The target is a carboxymuconolactone decarboxylase from Sphingomonadaceae.

Target sequence: MTDTIEGRRNLGFALMGEMMGQQFADGARAKYEAGGFAADLVDIGARNAFAEAWGRPGLDRRSRSLFTLGILFTLGFARETKYHVNIALENGLTQTEIEELIYQALVYAGYPAASQGATAIEEVFRERGLIK

Starting nanobody binder, numbered sequentially along the chain: QVQLVESGGGLVQPGGSLRLSCAASRSLDDFIDVGWYRQAPGKERESVASHIVGLGTNYADSVKGRFTISRDNAKNTVYLQMNSLKPEDTAVYYCTTVLWTNPRKSWGQGTQVTVSS

Computed backbone of the complex, before any changes:
Amino acid sequence: MTDTIEGRRNLGFALMGEMMGQQFADGARAKYEAGGFAADLVDIGARNAFAEAWGRPGLDRRSRSLFTLGILFTLGFARETKYHVNIALENGLTQTEIEELIYQALVYAGYPAASQGATAIEEVFRERGLIK
Amino acid sequence: QVQLVESGGGLVQPGGSLRLSCAASRSLDDFIDVGWYRQAPGKERESVASHIVGLGTNYADSVKGRFTISRDNAKNTVYLQMNSLKPEDTAVYYCTTVLWTNPRKSWGQGTQVTVSS
């Protein structure tokens, strides 16, 4: 049941497990349940990012990954970009499609954003053995 | 590619302490997740402690208040301080990591901890 706050929280953690890995989701739930410093941030992340955005039916997860990578390229969060390249592969994007985002970002966000994105993608692809 | 080598296990009496070390083959900054699992005889592996960037540190209920995960970035080493040890803590302890660039978990070979009179 996803119509309650608790239902949305549980959906959020489930989606987190599917996209970020079960250990990540278990760690997030444990932090929320412990109730310590910034525990509410974890709850907001589960409910708002995953249940209320990633879990919405109006746009599939593949398309959401495309959009998310574009934002991360522009903001320059290198670690998060690398992690989301892996999520994009899990959500069905191909290597070719992910590379094309570099060229799209170049036009609208500029060379530094495109270059940062290209570096993050290359590091992930090399680590995964997808390129030499 | 990540190599993880655990050390510091051994035999200890109930109530005692041990400090496990895990030397990683690359910078700890390369990992989103560092942690410790354990496997007792006849049981499945279970998470004991983890530190996940953005989420902080989490412990299994059975070890809260007794175990502390920490790190030394200069030595690329993750630690597990285990205090007030109990016979039920007897297990092989494994260091684990997850890279920002690869979601597959890496495992060390494990170190035996035995808590017995």
């Amino acid at each position: 049941m996803t119509d309650t706050i608790e239902g949305r929280r549980n959906l959020g953690f489930a989606l987190m497990g599917e996209m970020m890995g079960q250990q990540f989701a278990d760690g997030a739930r444990a932090k929320y349940e412990a109730g310590g410093f910034a525990a509410d941030l974890v709850d907001i992340g589960a409910r708002n990012a995953f249940a209320e955005a990633w879990g919405r039916p109006g746009l599939d997860r593949r398309s959401r990954s495309l959009f998310t990578l574009g934002i991360l390229f522009t903001l320059g969060f290198a670690r998060e970009t690398k992690y989301h390249v892996n999520i994009a592969l899990e959500n069905g994007l191909t290597q070719t499609e992910i590379e094309e985002l570099i060229y799209q970002a170049l036009v609208y966000a500029g060379y530094p954003a495109a270059s940062q994105g290209a570096t993050a993608i290359e590091e992930v692809f090399r680590e995964r053995g997808l390129i030499k | 590619q990540v190599q993880l080598v655990e050390s510091g296990g051994g035999l200890v009496q109930p109530g005692g302490s041990l400090r496990l070390s895990c030397a990683a083959s690359r910078s700890l900054d390369d990992f989103i997740d560092v942690g410790w699992y354990r496997q007792a005889p006849g049981k499945e592996r279970e998470s004991v402690a983890s530190h996940i960037v953005g989420l902080g540190t989490n412990y299994a209920d059975s070890v809260k208040g007794r175990f502390t995960i920490s790190r030394d970035n200069a030595k690329n080493t993750v630690y597990l301080q285990m205090n007030s040890l109990k016979p039920e803590d007897t297990a092989v302890y494994y260091c684990t990591t997850v890279l920002w660039t690869n979601p597959r978990k890496s495992w060390g070979q494990g170190t035996q901890v035995t808590v017995s009179s």

All structures here are computed, and the effects on binding are estimates that no experiment has tested.

## Design 1

The starting binder receives I32→F/D33→I/T57→W. Its I32 rests against target F24 and Y83, D33 hydrogen-bonds to target Q23, and T57 makes no steady contact.

Predicted effect on affinity: strongly beneficial. This design becomes the reference. F32 reaches target M20 as well as F24 and Y83, I33 packs against Q23, and W57 still has no steady partner. Fuller coverage of a hydrophobic patch is a plausible cause, although the three mutations cannot be credited separately.

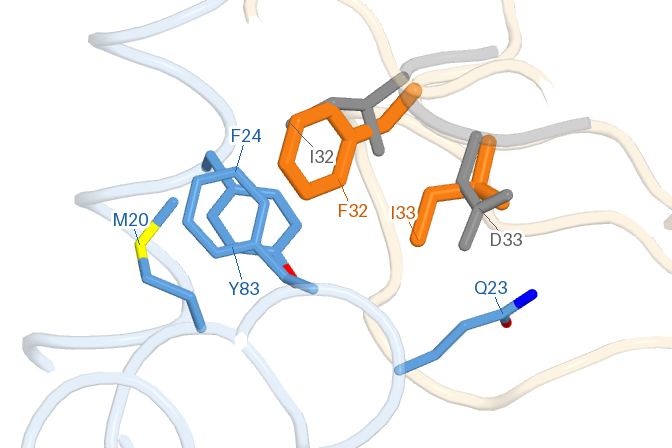
I32→F and D33→I beside target M20, Q23, F24 and Y83, with old side chains gray, new ones orange and target residues blue. These views use one predicted model apiece and draw its polar contacts as dashes; the description keeps to bonds found in a majority of the models.

## Design 2

K105→I replaces a CDR3 lysine that hydrogen-bonds to target Q23.

Incorporating it is predicted to boost affinity, and the design becomes the reference. I105 packs against Q23, while binder Y37 and S47 gain contacts with target D26. An exposed hydrogen bond competes with water, so burying nonpolar surface against the glutamine may be worth more.

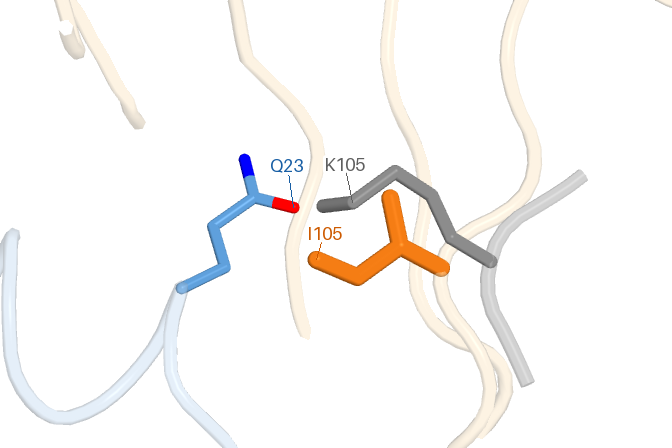
K105→I beside target Q23.

## Design 3

In D29→T/L55→V/W100→G, binder D29 only grazes target R79. L55 contacts target F24 and A28, with a backbone hydrogen bond to K31. W100 lies against target R79 and bonds backbone to backbone with Y83.

The modelled variant is seemingly a much weaker binder, and is set aside. It has no reliable placement on the target. Shrinking two large side chains probably removes too much packing, but the individual costs are unknown.

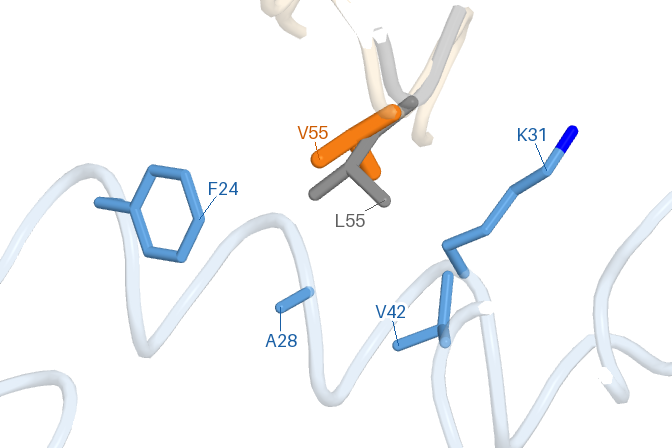
L55→V near target F24, A28, K31 and V42.

## Design 4

F32→I/I52→T/W57→T restores two starting residues and alters CDR2 position 52. F32 touches target M20, F24 and Y83, I52 touches F24 and G27, and W57 brushes K31.

Expected effect on affinity: strongly detrimental. I32 loses target M20, T52 loses G27, and the binder's framework contacts with D26 disappear. Smaller side chains may leave the surface around target F24 poorly covered.

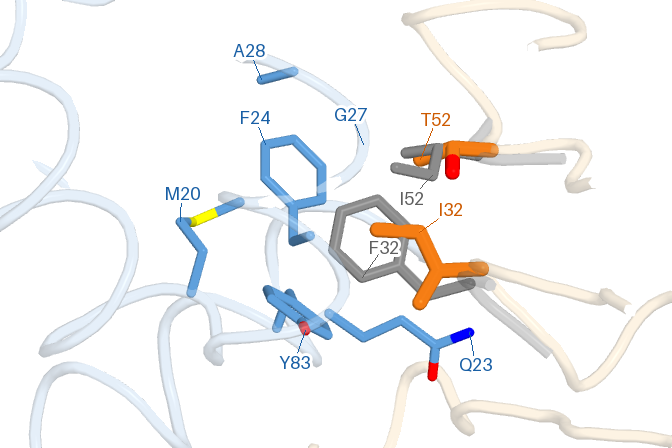
F32→I and I52→T near target M20, F24, G27 and Y83.

## Design 5

Y59→A removes a CDR2 ring that makes only marginal contact with target A30.

Incorporating it is expected to raise affinity, making this the reference. A59 is just as marginal, but neighbouring binder N58 now packs against A30. Removing the ring may let this segment settle against the target helix.

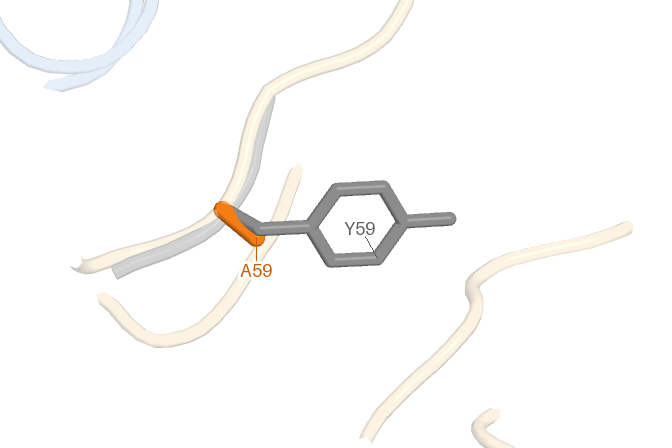
Y59→A, with no target residue close enough to be drawn.

## Design 6

I52→L exchanges one isomer for another at a position touching target F24 and G27.

In the modelled complex, this variant appears to bind much more weakly. L52 keeps both partners, yet binder V98, W100 and P103 all lose contacts with target Y83. Leucine's different branching may shift the binder enough to unseat CDR3.

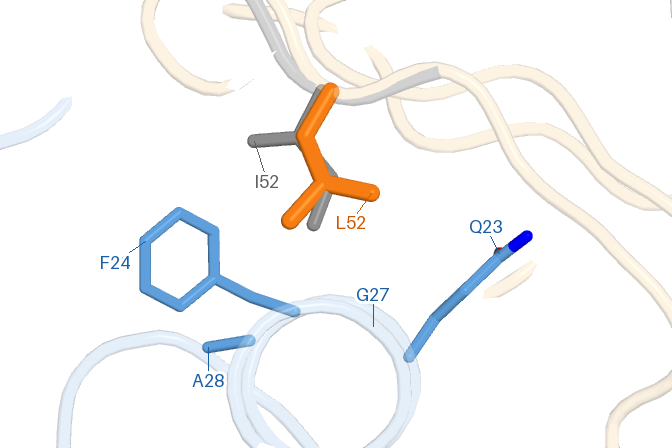
I52→L beside target F24 and G27.

## Design 7

V53→M/L55→I/I105→K alters V53, which has no steady contact, L55, which meets target F24, A28 and K31, and I105, which rests on target Q23.

Predicted effect on affinity: a large loss. M53 barely reaches target R79, I55 keeps its neighbours but loses the backbone bond to K31, and K105 hydrogen-bonds to Q23. Contacts with target D26 vanish. Reversing the mutation of design 2 probably accounts for part of the loss.

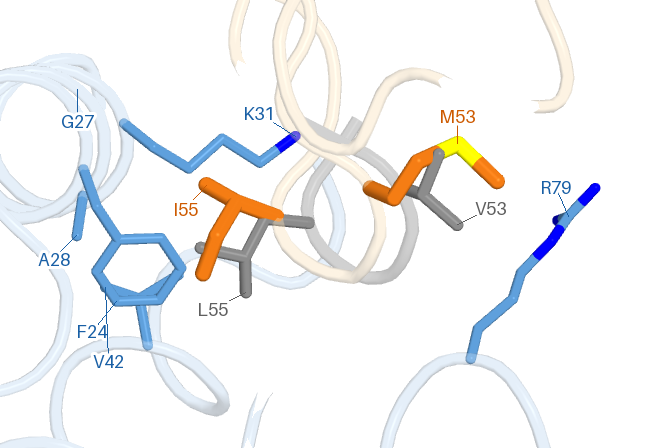
L55→I and V53→M near target F24, A28, K31 and R79.

## Design 8

N58→D puts a charge on a residue that lies against target G27, A30 and K31.

Incorporating it is predicted to reduce affinity sharply. D58 loses G27 and forms no salt bridge with K31. A carboxylate is costly to strip of water, and here it apparently gains little in return.

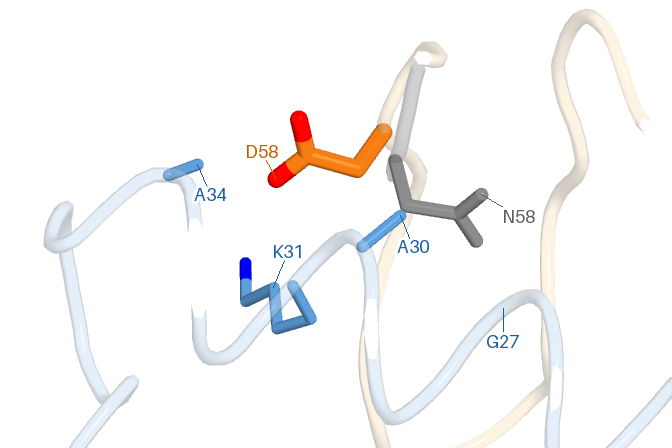
N58→D beside target G27, A30 and K31.

## Design 9

F32→L replaces the ring that spans target M20, F24 and Y83.

The modelled variant is seemingly a weaker binder. L32 keeps F24 and Y83 but misses M20, as isoleucine does. This single mutation supports the inference that phenylalanine's size and flat shape suit the patch.

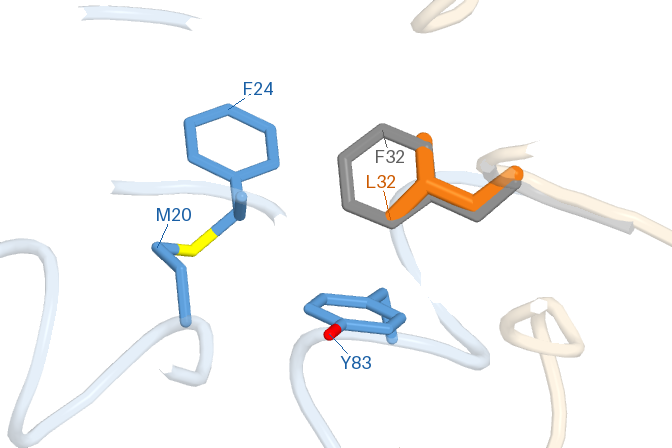
F32→L beside target M20, F24 and Y83.

## Design 10

S50→P changes a serine in light contact with target Q23 and G27.

Computed effect on affinity: strongly detrimental. P50 packs against G27, while binder N58 loses that contact. Proline restricts the backbone and lacks an amide hydrogen, which may distort the strand leading into CDR2.

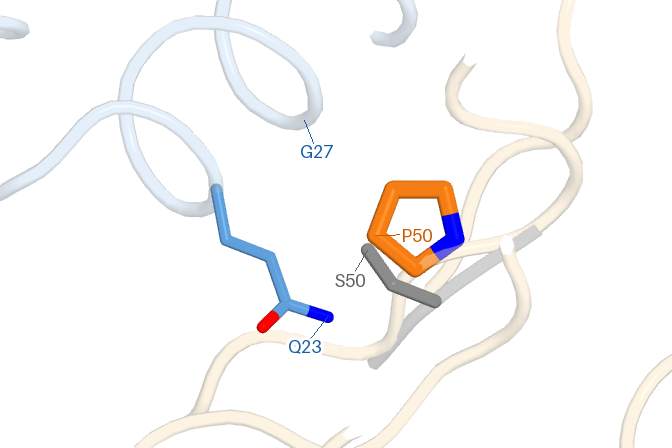
S50→P beside target Q23 and G27.

## Design 11

In R26→K/W100→D/I105→N, binder R26 starts with a salt bridge to target E127. W100 contacts target R79 and Y83, and I105 contacts Q23.

Incorporating these mutations is expected to lower affinity greatly. D100 forms salt bridges with target R79 and K82, but K26 scarcely reaches E127. N105 hydrogen-bonds to target Q23, which loses its contacts with binder T96 and V98. The new ion pairs apparently cannot offset the combined losses.

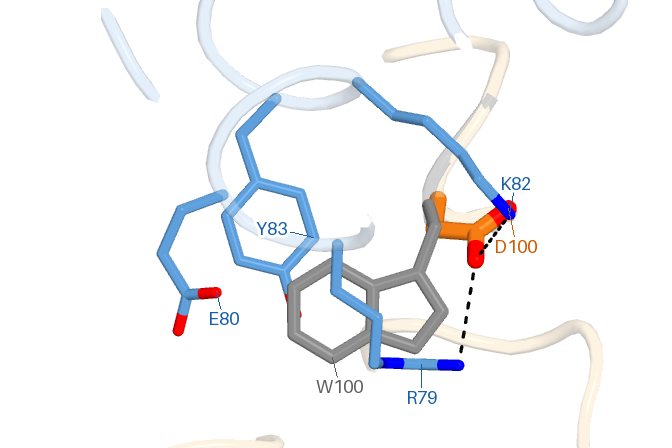
W100→D near target R79, E80, K82 and Y83.

## Design 12

G56→S adds a side chain to a CDR2 glycine that just brushes target K31.

Modelled with the target, this variant seems to bind less tightly. S56 hydrogen-bonds to K31, but binder L55 gives up F24, A28 and its own bond to K31, touching target V42 instead. Glycine probably permits the loop shape that seats L55.

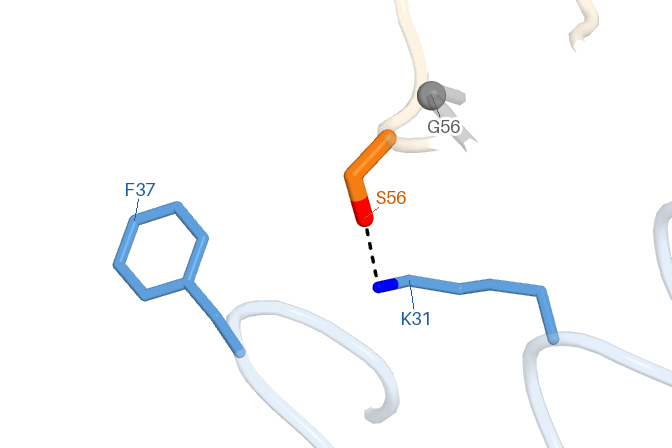
G56→S near target K31 and F37.

## Design 13

V98→I enlarges a CDR3 residue that touches target Q23 and Y83.

Expected effect on affinity: detrimental. I98 keeps both partners, so the contacts do not explain the decline. The extra carbon may simply crowd the site.

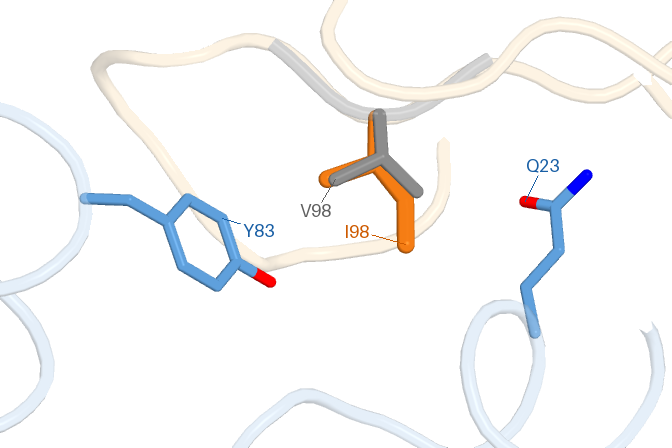
V98→I beside target Q23 and Y83.

## Design 14

I52→F/L55→R/N102→G changes two residues that rest on target F24, along with N102, which touches target R128.

Incorporating all three is predicted to cut affinity severely. No dependable binding arrangement emerges. Extra bulk at 52 and a charge at 55 could both disrupt the hydrophobic patch, though neither is tested alone.

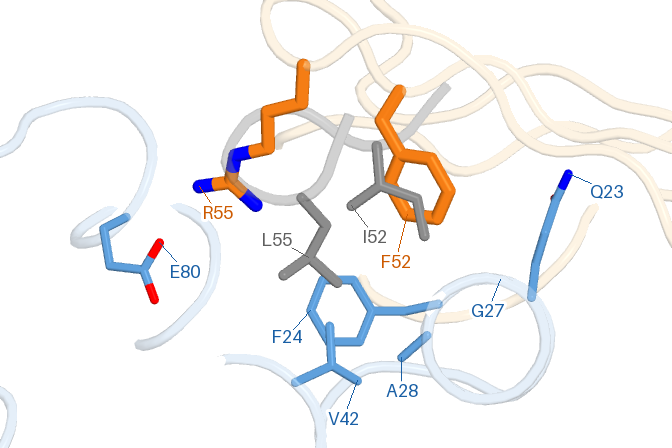
I52→F and L55→R near target F24, G27, A28 and V42.

## Design 15

L55→Q/G56→D/T97→Q replaces the leucine that meets target F24, A28 and K31, and two residues that only graze K31 and Q23, respectively.

The modelled variant is seemingly a far weaker binder. Q55 retains only K31, D56 and Q97 make marginal contacts, and binder W100 loses its backbone bond to target Y83. Lost hydrophobic packing and a less flexible loop may both contribute.

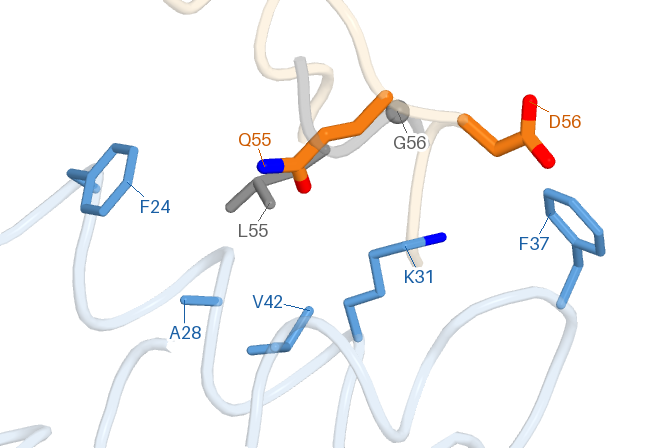
L55→Q and G56→D near target F24, A28, K31 and F37.

## Design 16

S50→L places a larger side chain where serine lightly touches target Q23 and G27.

Predicted effect on affinity: a steep decline. L50 packs against Q23, but binder V98 loses target Q23 and Y83, and W100 loses its bond to Y83. Together with the proline result, this suggests that there is little room at position 50.

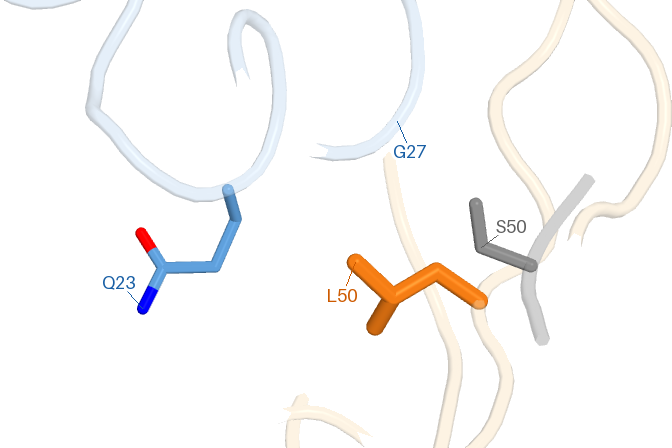
S50→L beside target Q23 and G27.

## Design 17

T101→D alters a well-connected CDR3 residue. T101 packs against target K82, E123, V124 and E127, and hydrogen-bonds to E127 and, through its backbone, to N86.

Incorporating it is expected to reduce affinity substantially. D101 loses both hydrogen bonds and sits near the like charges of E123 and E127. Repulsion probably displaces the loop, which also loses contacts with target Y83.

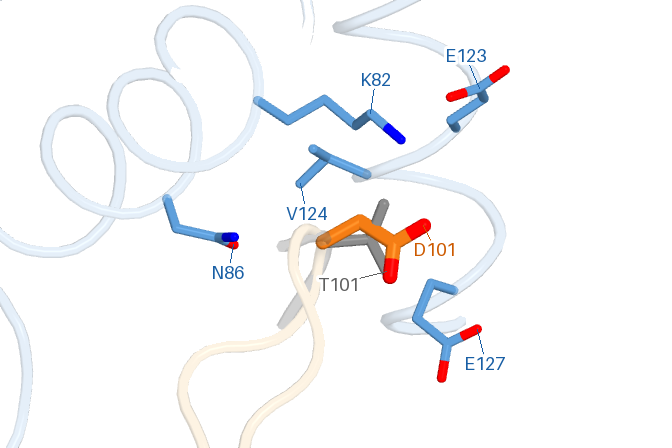
T101→D among target K82, N86, E123, V124 and E127.

## Design 18

T101→K tests a positive charge in place of the same threonine and its bonds to target N86 and E127.

This variant, too, appears to bind much more weakly in the model. K101 keeps the packing partners and the bond to N86, but loses the bond to E127 and forms no salt bridge. Binder W100 loses its bond to target Y83. The site seems to suit a compact, neutral hydroxyl better than either charge.

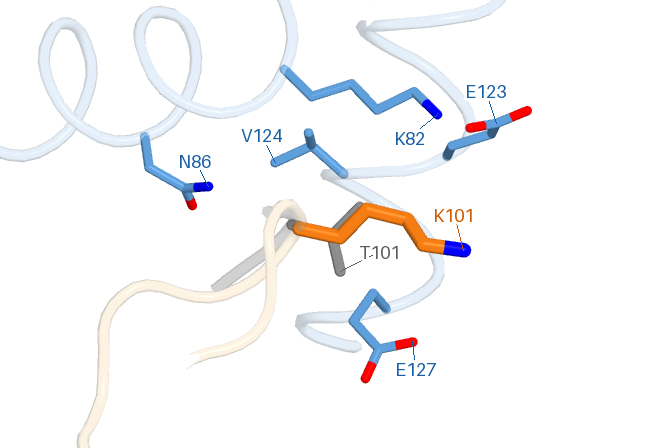
T101→K among target K82, N86, E123, V124 and E127.

## What the target favors

Design 5, carrying I32→F/D33→I/T57→W/Y59→A/K105→I, is the best overall. Its modelled interface is confident, and its predicted binding is far stronger than that of the starting binder.

Final sequence: QVQLVESGGGLVQPGGSLRLSCAASRSLDDFFIVGWYRQAPGKERESVASHIVGLGWNAADSVKGRFTISRDNAKNTVYLQMNSLKPEDTAVYYCTTVLWTNPRISWGQGTQVTVSS

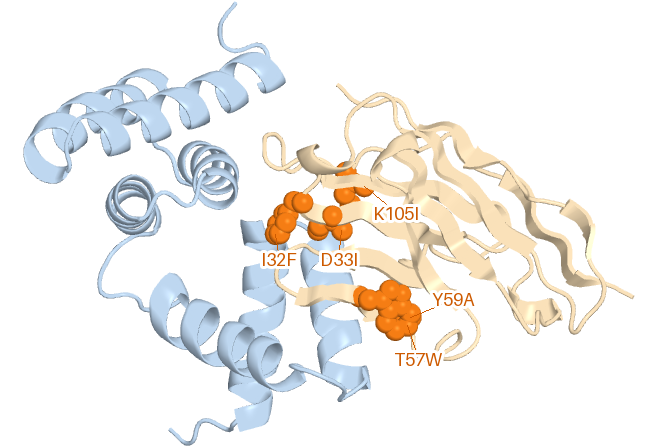
The final complex, with the target pale blue, the binder pale orange and side chains that differ from the start as orange spheres.

The predictions favor close-fitting hydrophobic side chains around target F24: an aromatic F32 that also reaches M20 and Y83, isoleucine at 52, and probably leucine at 55, which is only ever changed in combination. Against target Q23, they favor nonpolar I105 and a compact V98. Nearby, the binder does best with small residues at 50, 56 and 59 and a neutral N58.

In CDR3, the models favor T101, which hydrogen-bonds to target N86 and E127. They also support keeping W100 against target R79 and the salt bridge from binder R26 to target E127, although neither is tested alone.

The predictions disfavor charge at 58 or 101, proline or bulk at 50, and mutations that loosen CDR3 from target Y83. A new hydrogen bond or salt bridge is not expected to help when it comes at the cost of this packing.